# Nanobody variants against a bacterial peptidase M23 domain-containing protein

Target, a bacterial peptidase M23 domain-containing protein: MPYSTAEGGNKGIDISAARGTPIYAAGAGKVVYVGNQLRGYGNLIMIKHNEDYITAYAHNDTLLVNNGQSVKAGQKIATMGSTDADSVRLHFQIRYRATAIDPLRYLPPQGSKPKC

Starting nanobody, numbered sequentially along the chain: QVQLVESGGGLVQAGGSLRLSCAASGSTSSISITGWYRQAPGKQRELVAAITSGGGTNYADSVKGRFTISRGNAKNTVYLQMNSLSVEDTAVYYCAATHFLIELVITNEGFWSFWGQGTQVTVSS

Folding the sequences together gives this model.
Amino acid sequence: MPYSTAEGGNKGIDISAARGTPIYAAGAGKVVYVGNQLRGYGNLIMIKHNEDYITAYAHNDTLLVNNGQSVKAGQKIATMGSTDADSVRLHFQIRYRATAIDPLRYLPPQGSKPKC
Amino acid sequence: QVQLVESGGGLVQAGGSLRLSCAASGSTSSISITGWYRQAPGKQRELVAAITSGGGTNYADSVKGRFTISRGNAKNTVYLQMNSLSVEDTAVYYCAATHFLIELVITNEGFWSFWGQGTQVTVSS
């Protein structure tokens, strides 16, 4: 499901795959939240990459990282599930400061390394 | 690029009141949440109160009804009014701030990007 800025719209992207599909950190950072206390997100990881960017990874089955843990780009952090969701999927957000932004616009051009 | 300076700490008798101030300078318009932490000797820091740029507030259970967080007219100063103080409120109080706005209260210290130096509050019996 694509990103939308409309009220009630998708604050990220949804990626469907088989249950148990590995979920990887989009960049290096520190885990600032692991839990299920945000209604509608299920088992949720948030990773702070710098003072401006956090990524969020929702609906996971298994969580492989803890609050406060440092992670590397591409590190496996979870497995895909359907917690608080009607189907198996990853819900992924990039938050720039106070705003969820379109994750697809964040990716660098082909052949470039992502920046964090 | 944001600096935070606390003031207003000191010695107060139990039952008394103090008002702490947190003055922010630098890129203050991008601050989304300002909070107050405290750390008693030998204890971990704990989030006491937080206020969003939109005025939403949250409080630790231990201070609800006694403490009030508020923002000054210029929006670069945040206050913590502390009433009905007891010896258990004795701690160093720290101002903290972040650019991030998240739909739940995050107490993980790594979430906060800017910290003040702290101001001592001592409550005598």

All structures and binding effects here were computed rather than measured, and may be mistaken.

## Round 1: p.Phe111Asn

The mutation p.Phe111Asn, in the nanobody's CDR3, was predicted to impair binding severely, so the starting design remained the reference. Phe111 had rested against target Val32 and Ile54, with its backbone hydrogen-bonded to target Lys48. The asparagine variant could not be placed reliably on the target. A small polar amide was probably a poor substitute for a ring covering hydrophobic strand residues.

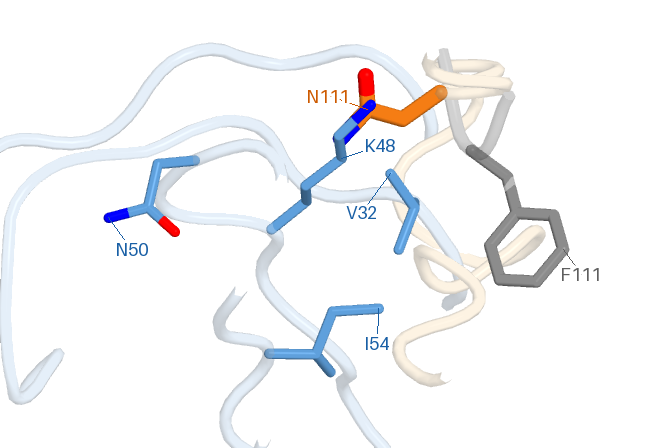
The p.Phe111Asn variant laid onto the earlier pose, with the old side chain gray, the new one orange, and target Val32, Lys48, Asn50 and Ile54 blue. Throughout, dashed lines are the polar contacts of just the one model drawn; the description keeps to bonds found in a majority of the models.

## Round 2: p.His99Arg

Computed binding went up with p.His99Arg in CDR3, and this variant became the reference. Histidine had lain against target Glu51 and Arg97 and made a main-chain hydrogen bond with target Ala98. Arginine kept that bond and added salt bridges to target Glu51 and Asp52. Pairing with this acidic loop apparently outweighed the nearby positive charge of target Arg97. Elsewhere, binder Ser30 met target Arg97, while binder Phe111 lost its backbone hydrogen bond to target Lys48.

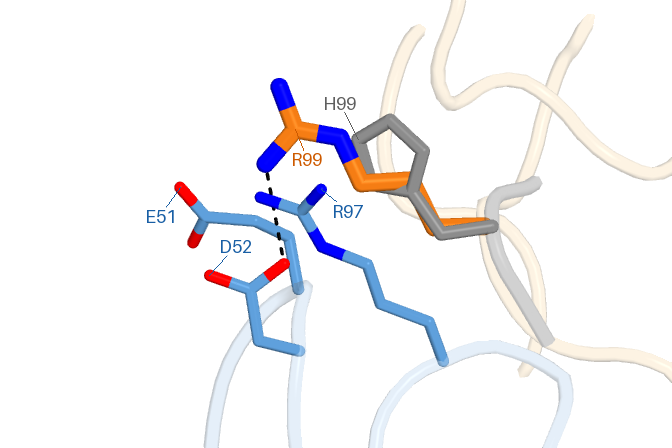
The p.His99Arg mutation beside target Glu51, Asp52 and Arg97.

## Round 3: p.Val105Leu

Lengthening a CDR3 side chain through p.Val105Leu was predicted to improve binding, and the mutation was carried forward. Valine had made no lasting contact, whereas leucine reached target Tyr33 and Met46, plausibly burying more of their hydrophobic surface. The rest of the loop adjusted too. Binder Phe111 recovered its bond to target Lys48, binder Glu103 lost its contact with target Leu38 and its salt bridge to target Arg95, and binder Leu104 left target Gln37.

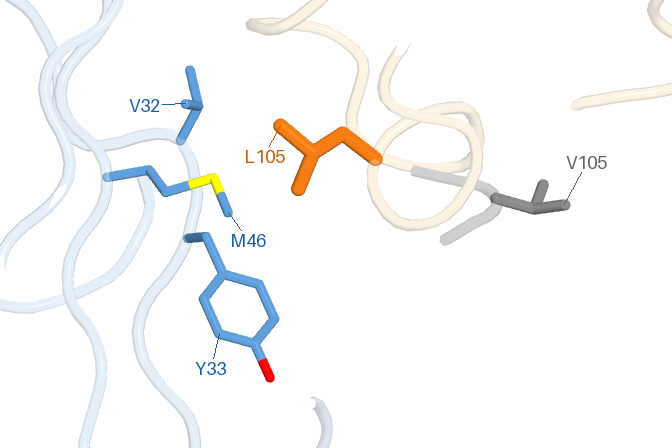
The p.Val105Leu mutation near target Val32, Tyr33 and Met46, with the old binder laid onto the new pose.

## Round 4: p.Ser30Thr

In CDR1, p.Ser30Thr left computed binding essentially unchanged, and the reference kept serine. Either residue leaned on target Arg97, so threonine's extra methyl group seemed to add nothing useful.

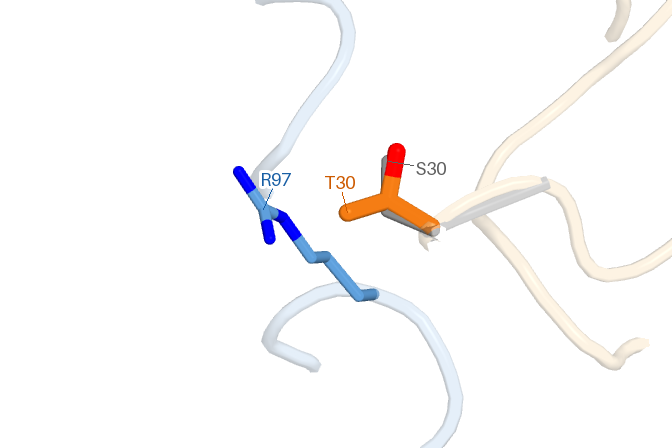
The p.Ser30Thr mutation next to target Arg97.

## Round 5: p.Leu104Ile

The CDR3 mutation p.Leu104Ile had no clear effect on predicted binding and was not retained. Isoleucine sat against target Tyr33 and Leu38 just as leucine had, and binder Ile102 picked up a contact with target Ile54. The patch under position 104 appeared to accept either branching pattern.

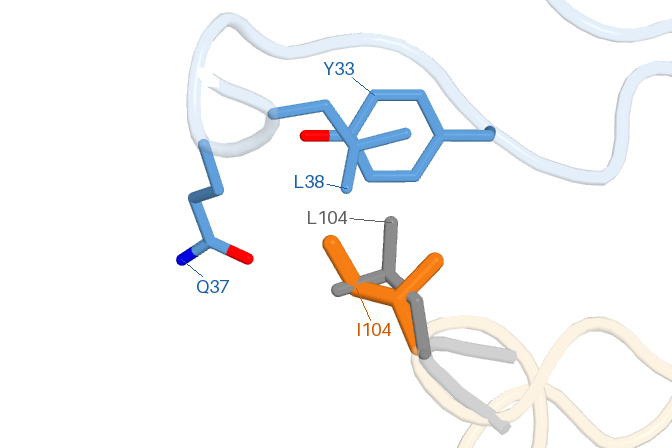
The p.Leu104Ile mutation with target Tyr33, Gln37 and Leu38.

## Round 6: p.Phe111Met

With p.Phe111Met in CDR3, computed binding went down, and phenylalanine stayed. In the reference, Phe111 contacted target Ile54 and bonded through its backbone to target Lys48. Methionine only grazed target Val32 and Lys48. Taken with the larger penalty for asparagine, this suggested that hydrophobicity helped here, but that a flexible chain could not replace the broad, rigid ring.

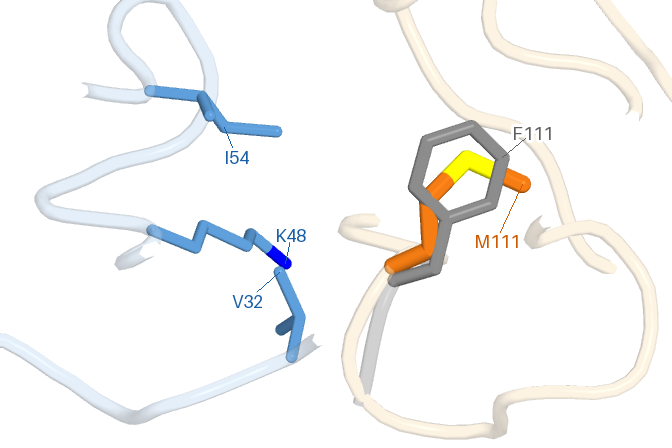
The p.Phe111Met mutation among target Val32, Lys48 and Ile54.

## Round 7: p.Leu105Ile

The isomeric swap p.Leu105Ile in CDR3 was predicted to impair binding and was dropped. Leucine's contacts with target Tyr33 and Met46 disappeared, and isoleucine found no stable partner. Binder Glu103 and Leu104 regained target Arg95 and Gln37, respectively, and binder Ile106 met target Tyr33, without making up the loss. Isoleucine, like valine, branches next to the backbone, so leucine's more distant branch probably suited this surface better.

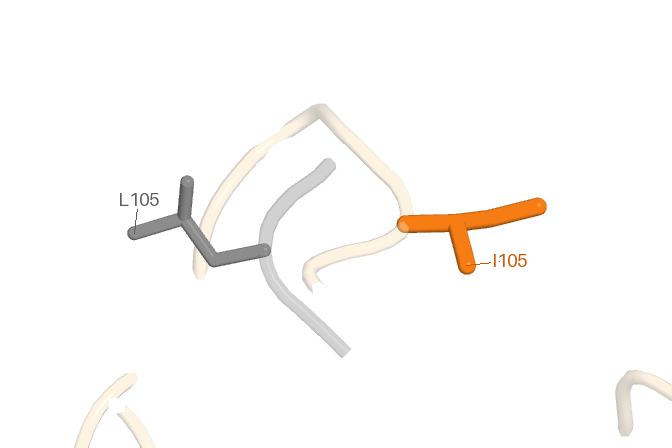
The p.Leu105Ile mutation, with the old binder laid onto the new pose and no target residue near enough to draw.

## Round 8: p.Phe100Ile

Computed binding fell with p.Phe100Ile in CDR3, leaving the reference as it was. Phe100 had nestled among target Lys48, Glu51, Asp52, Tyr53, Ile54 and Arg97. Isoleucine no longer reached Tyr53 or Arg97, and neighbouring binder Arg99 lost its main-chain bond to target Ala98, although binder Ile102 gained target Ile54. The ring may have both filled this site and held the adjacent backbone in position.

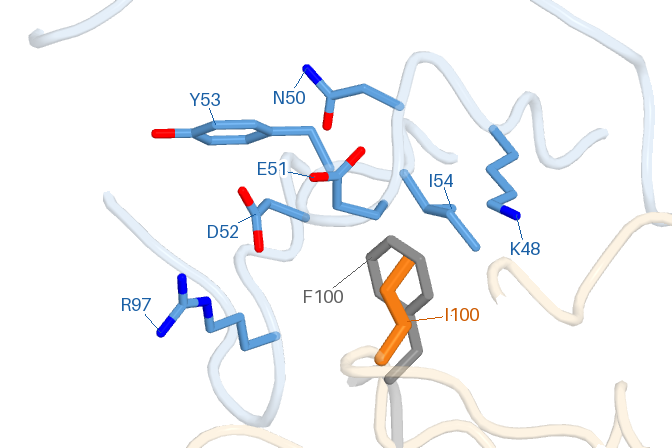
The p.Phe100Ile mutation surrounded by target Lys48, Asn50, Glu51, Asp52, Tyr53, Ile54 and Arg97.

## Round 9: p.Ser32Ile

The CDR1 mutation p.Ser32Ile was predicted to impair binding, so serine was kept. Serine had only brushed target Ala98, while isoleucine pressed against it, and binder Ile102 again met target Ile54. However, the main-chain bond between binder Arg99 and target Ala98 was lost. The added bulk may have disturbed a backbone pairing worth more than the new packing.

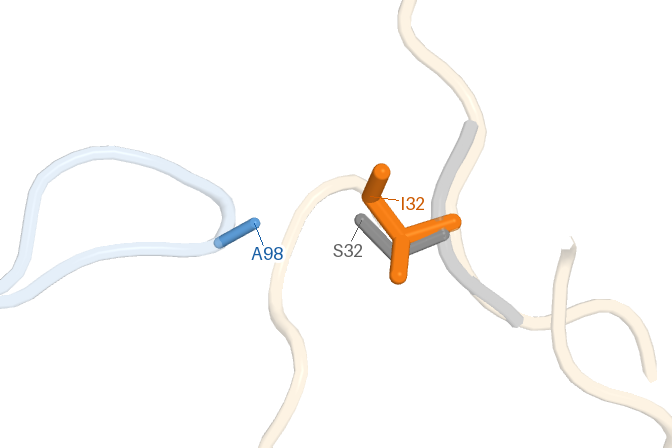
The p.Ser32Ile mutation beside target Ala98.

## Round 10: p.Arg99Asp

Reversing a CDR3 charge with p.Arg99Asp sent computed binding sharply down, and the reference stood. There, Arg99 formed a salt bridge with target Asp52, touched target Glu51 and Arg97, and paired with the backbone of target Ala98. No dependable pose emerged for the aspartate variant. Repulsion from the acidic loop was a likely cause, consistent with arginine ranking above histidine and aspartate faring so poorly.

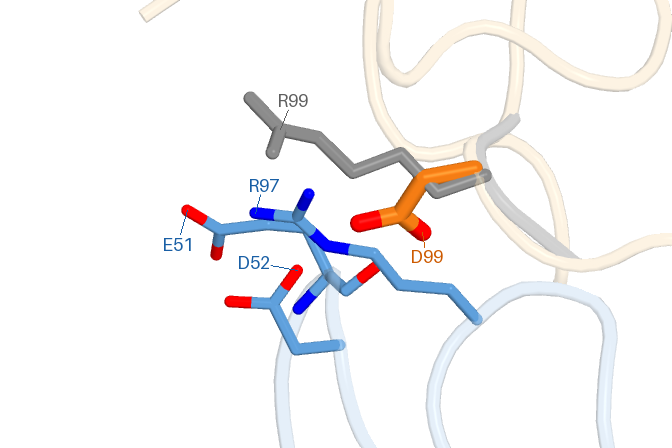
The p.Arg99Asp variant laid onto the earlier pose, near target Glu51, Asp52 and Arg97.

## Round 11: p.Asn108Thr

Predicted binding held about level with p.Asn108Thr in CDR3, and the mutation was not adopted. Asparagine had lain against target Val32 and hydrogen-bonded to its backbone and to target Asn67. Threonine kept only the packing. Those bonds may have offered little net benefit, as often happens when water can satisfy the same groups.

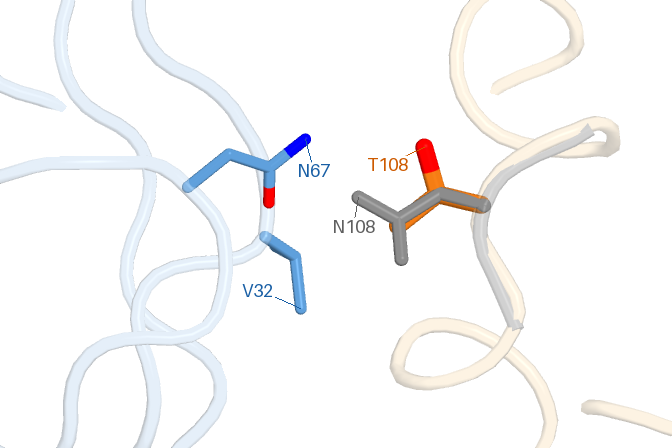
The p.Asn108Thr mutation with target Val32 and Asn67.

## Round 12: p.Phe100Leu

Placing leucine in CDR3 through p.Phe100Leu was predicted to impair binding, and the reference kept its ring. Leucine held on to target Lys48, Asp52, Tyr53 and Ile54 but lost Glu51 and Arg97. Binder Leu101 gained a main-chain bond with target Arg97 and binder Ile102 reached target Ile54, yet binder Arg99 again lost its bond to target Ala98. That both aliphatic replacements fell short pointed to a need for phenylalanine's size and flat shape.

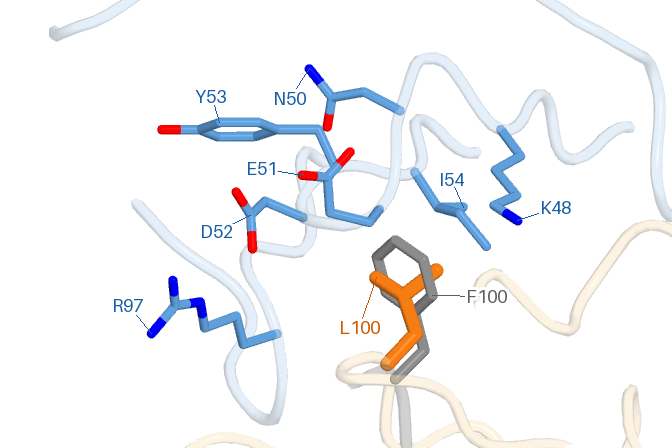
The p.Phe100Leu mutation amid target Lys48, Asn50, Glu51, Asp52, Tyr53, Ile54 and Arg97.

## Round 13: p.Gly110Asn

With p.Gly110Asn in CDR3, computed binding went up, making this variant the reference. Glycine had offered only a backbone hydrogen bond to target Lys48. Asparagine preserved it and also lay against target Lys30, while binder Ile102 lost touch with target Arg95. The gain may have come from the added contact, where a polar amide suited a lysine neighbour, or from a less flexible loop.

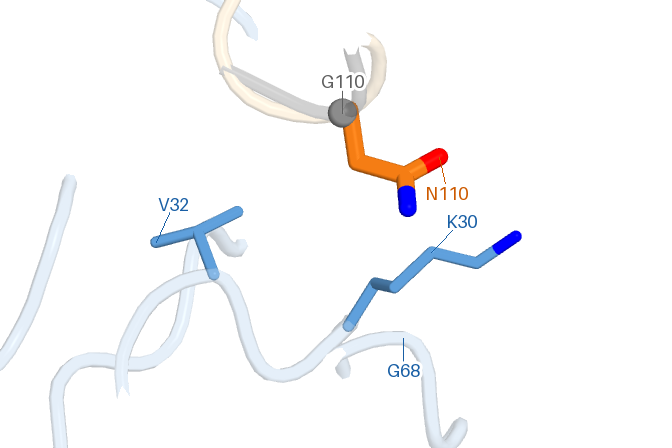
The p.Gly110Asn mutation near target Lys30, Val32 and Gly68.

## Round 14: p.Ser113Tyr

The CDR3 mutation p.Ser113Tyr was predicted to impair binding greatly and was discarded. Serine had hydrogen-bonded to target Lys48 and touched target Glu51. Tyrosine spread over target Lys48, Asn50 and Glu51 but lacked that bond, and binder Phe111 also lost its backbone bond to the lysine. A new hydrogen bond from binder Ser30 to target Arg97 and a salt bridge from binder Arg99 to target Glu51 did not compensate. The ring probably crowded the polar network around target Lys48.

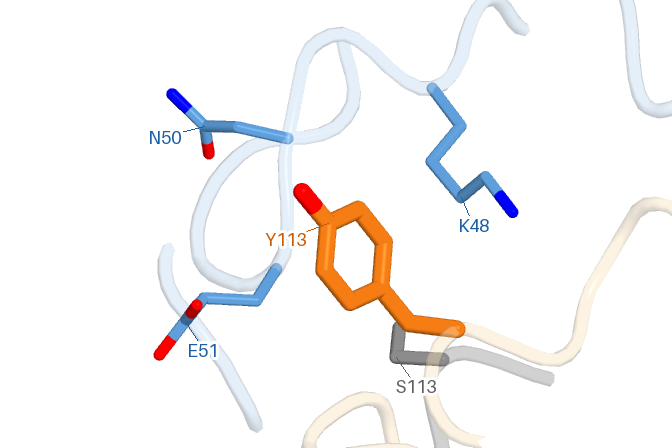
The p.Ser113Tyr mutation beside target Lys48, Asn50 and Glu51.

## Round 15: p.Leu101Gln

Computed binding was much the same after p.Leu101Gln in CDR3, so leucine remained. Glutamine contacted target Ala98 as leucine had, and binder Ile102 gained contacts with target Ile54 and Arg95. Tolerance of a polar side chain suggested that position 101 depended little on hydrophobic burial.

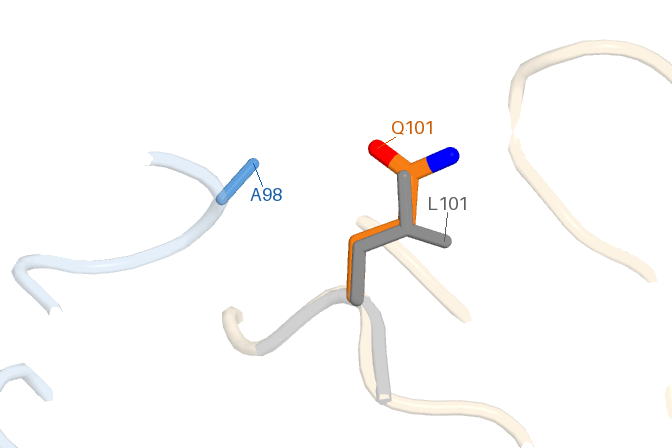
The p.Leu101Gln mutation next to target Ala98.

## Round 16: p.Leu105Tyr

Introducing a ring into CDR3 with p.Leu105Tyr drove computed binding far down, and the reference was unchanged. Leu105 by then sat against target Val32 and Tyr33. The tyrosine variant had no trustworthy placement, so its contacts could not explain the result. Its larger, polar-tipped side chain may simply not have fitted where leucine did.

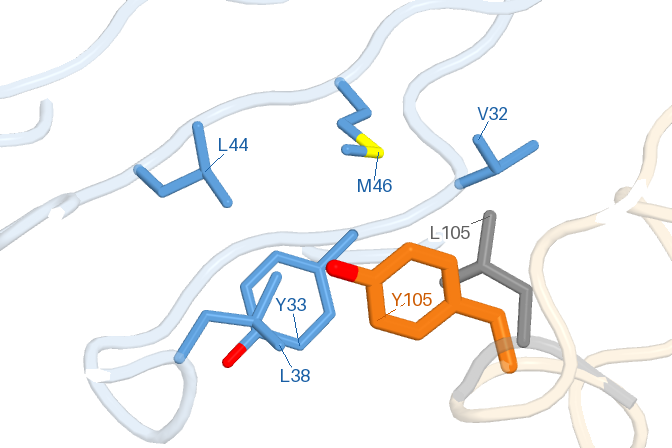
The p.Leu105Tyr mutation with target Val32, Tyr33, Leu38, Leu44 and Met46.

## The resulting design and what the target favors

The best design carried p.His99Arg, p.Val105Leu and p.Gly110Asn. It was predicted to bind far better than the starting nanobody, through a confidently modelled interface.

Final nanobody: QVQLVESGGGLVQAGGSLRLSCAASGSTSSISITGWYRQAPGKQRELVAAITSGGGTNYADSVKGRFTISRGNAKNTVYLQMNSLSVEDTAVYYCAATRFLIELLITNENFWSFWGQGTQVTVSS

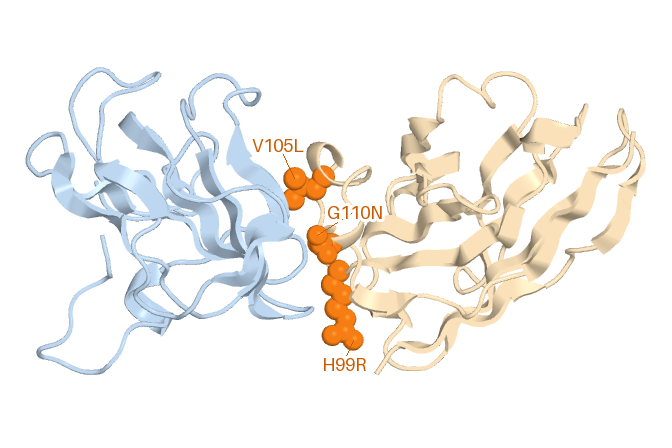
The whole final complex, with the target pale blue, the binder pale orange, and side chains that differ from the start as orange spheres.

The predictions favored an interface carried almost entirely by CDR3. At the target's acidic Glu51 and Asp52 loop, they preferred a long, positive side chain at binder position 99, with its backbone paired to target Ala98. They favored phenylalanine at binder positions 100 and 111, both contacting target Ile54, and leucine at 105 against the hydrophobic surface around target Tyr33. Around target Lys48, they preferred intact hydrogen bonding, with a small serine at binder position 113 and asparagine over glycine at 110. Binder positions 30, 101, 104 and 108 each tolerated the one alternative tried.

The predictions argued against a negative charge at binder position 99, removing the ring at 100 or 111, valine, isoleucine or tyrosine at 105, and added bulk at 32 or 113. Extra packing at those last two positions did not pay when it came at the cost of hydrogen bonds to target Ala98 or Lys48.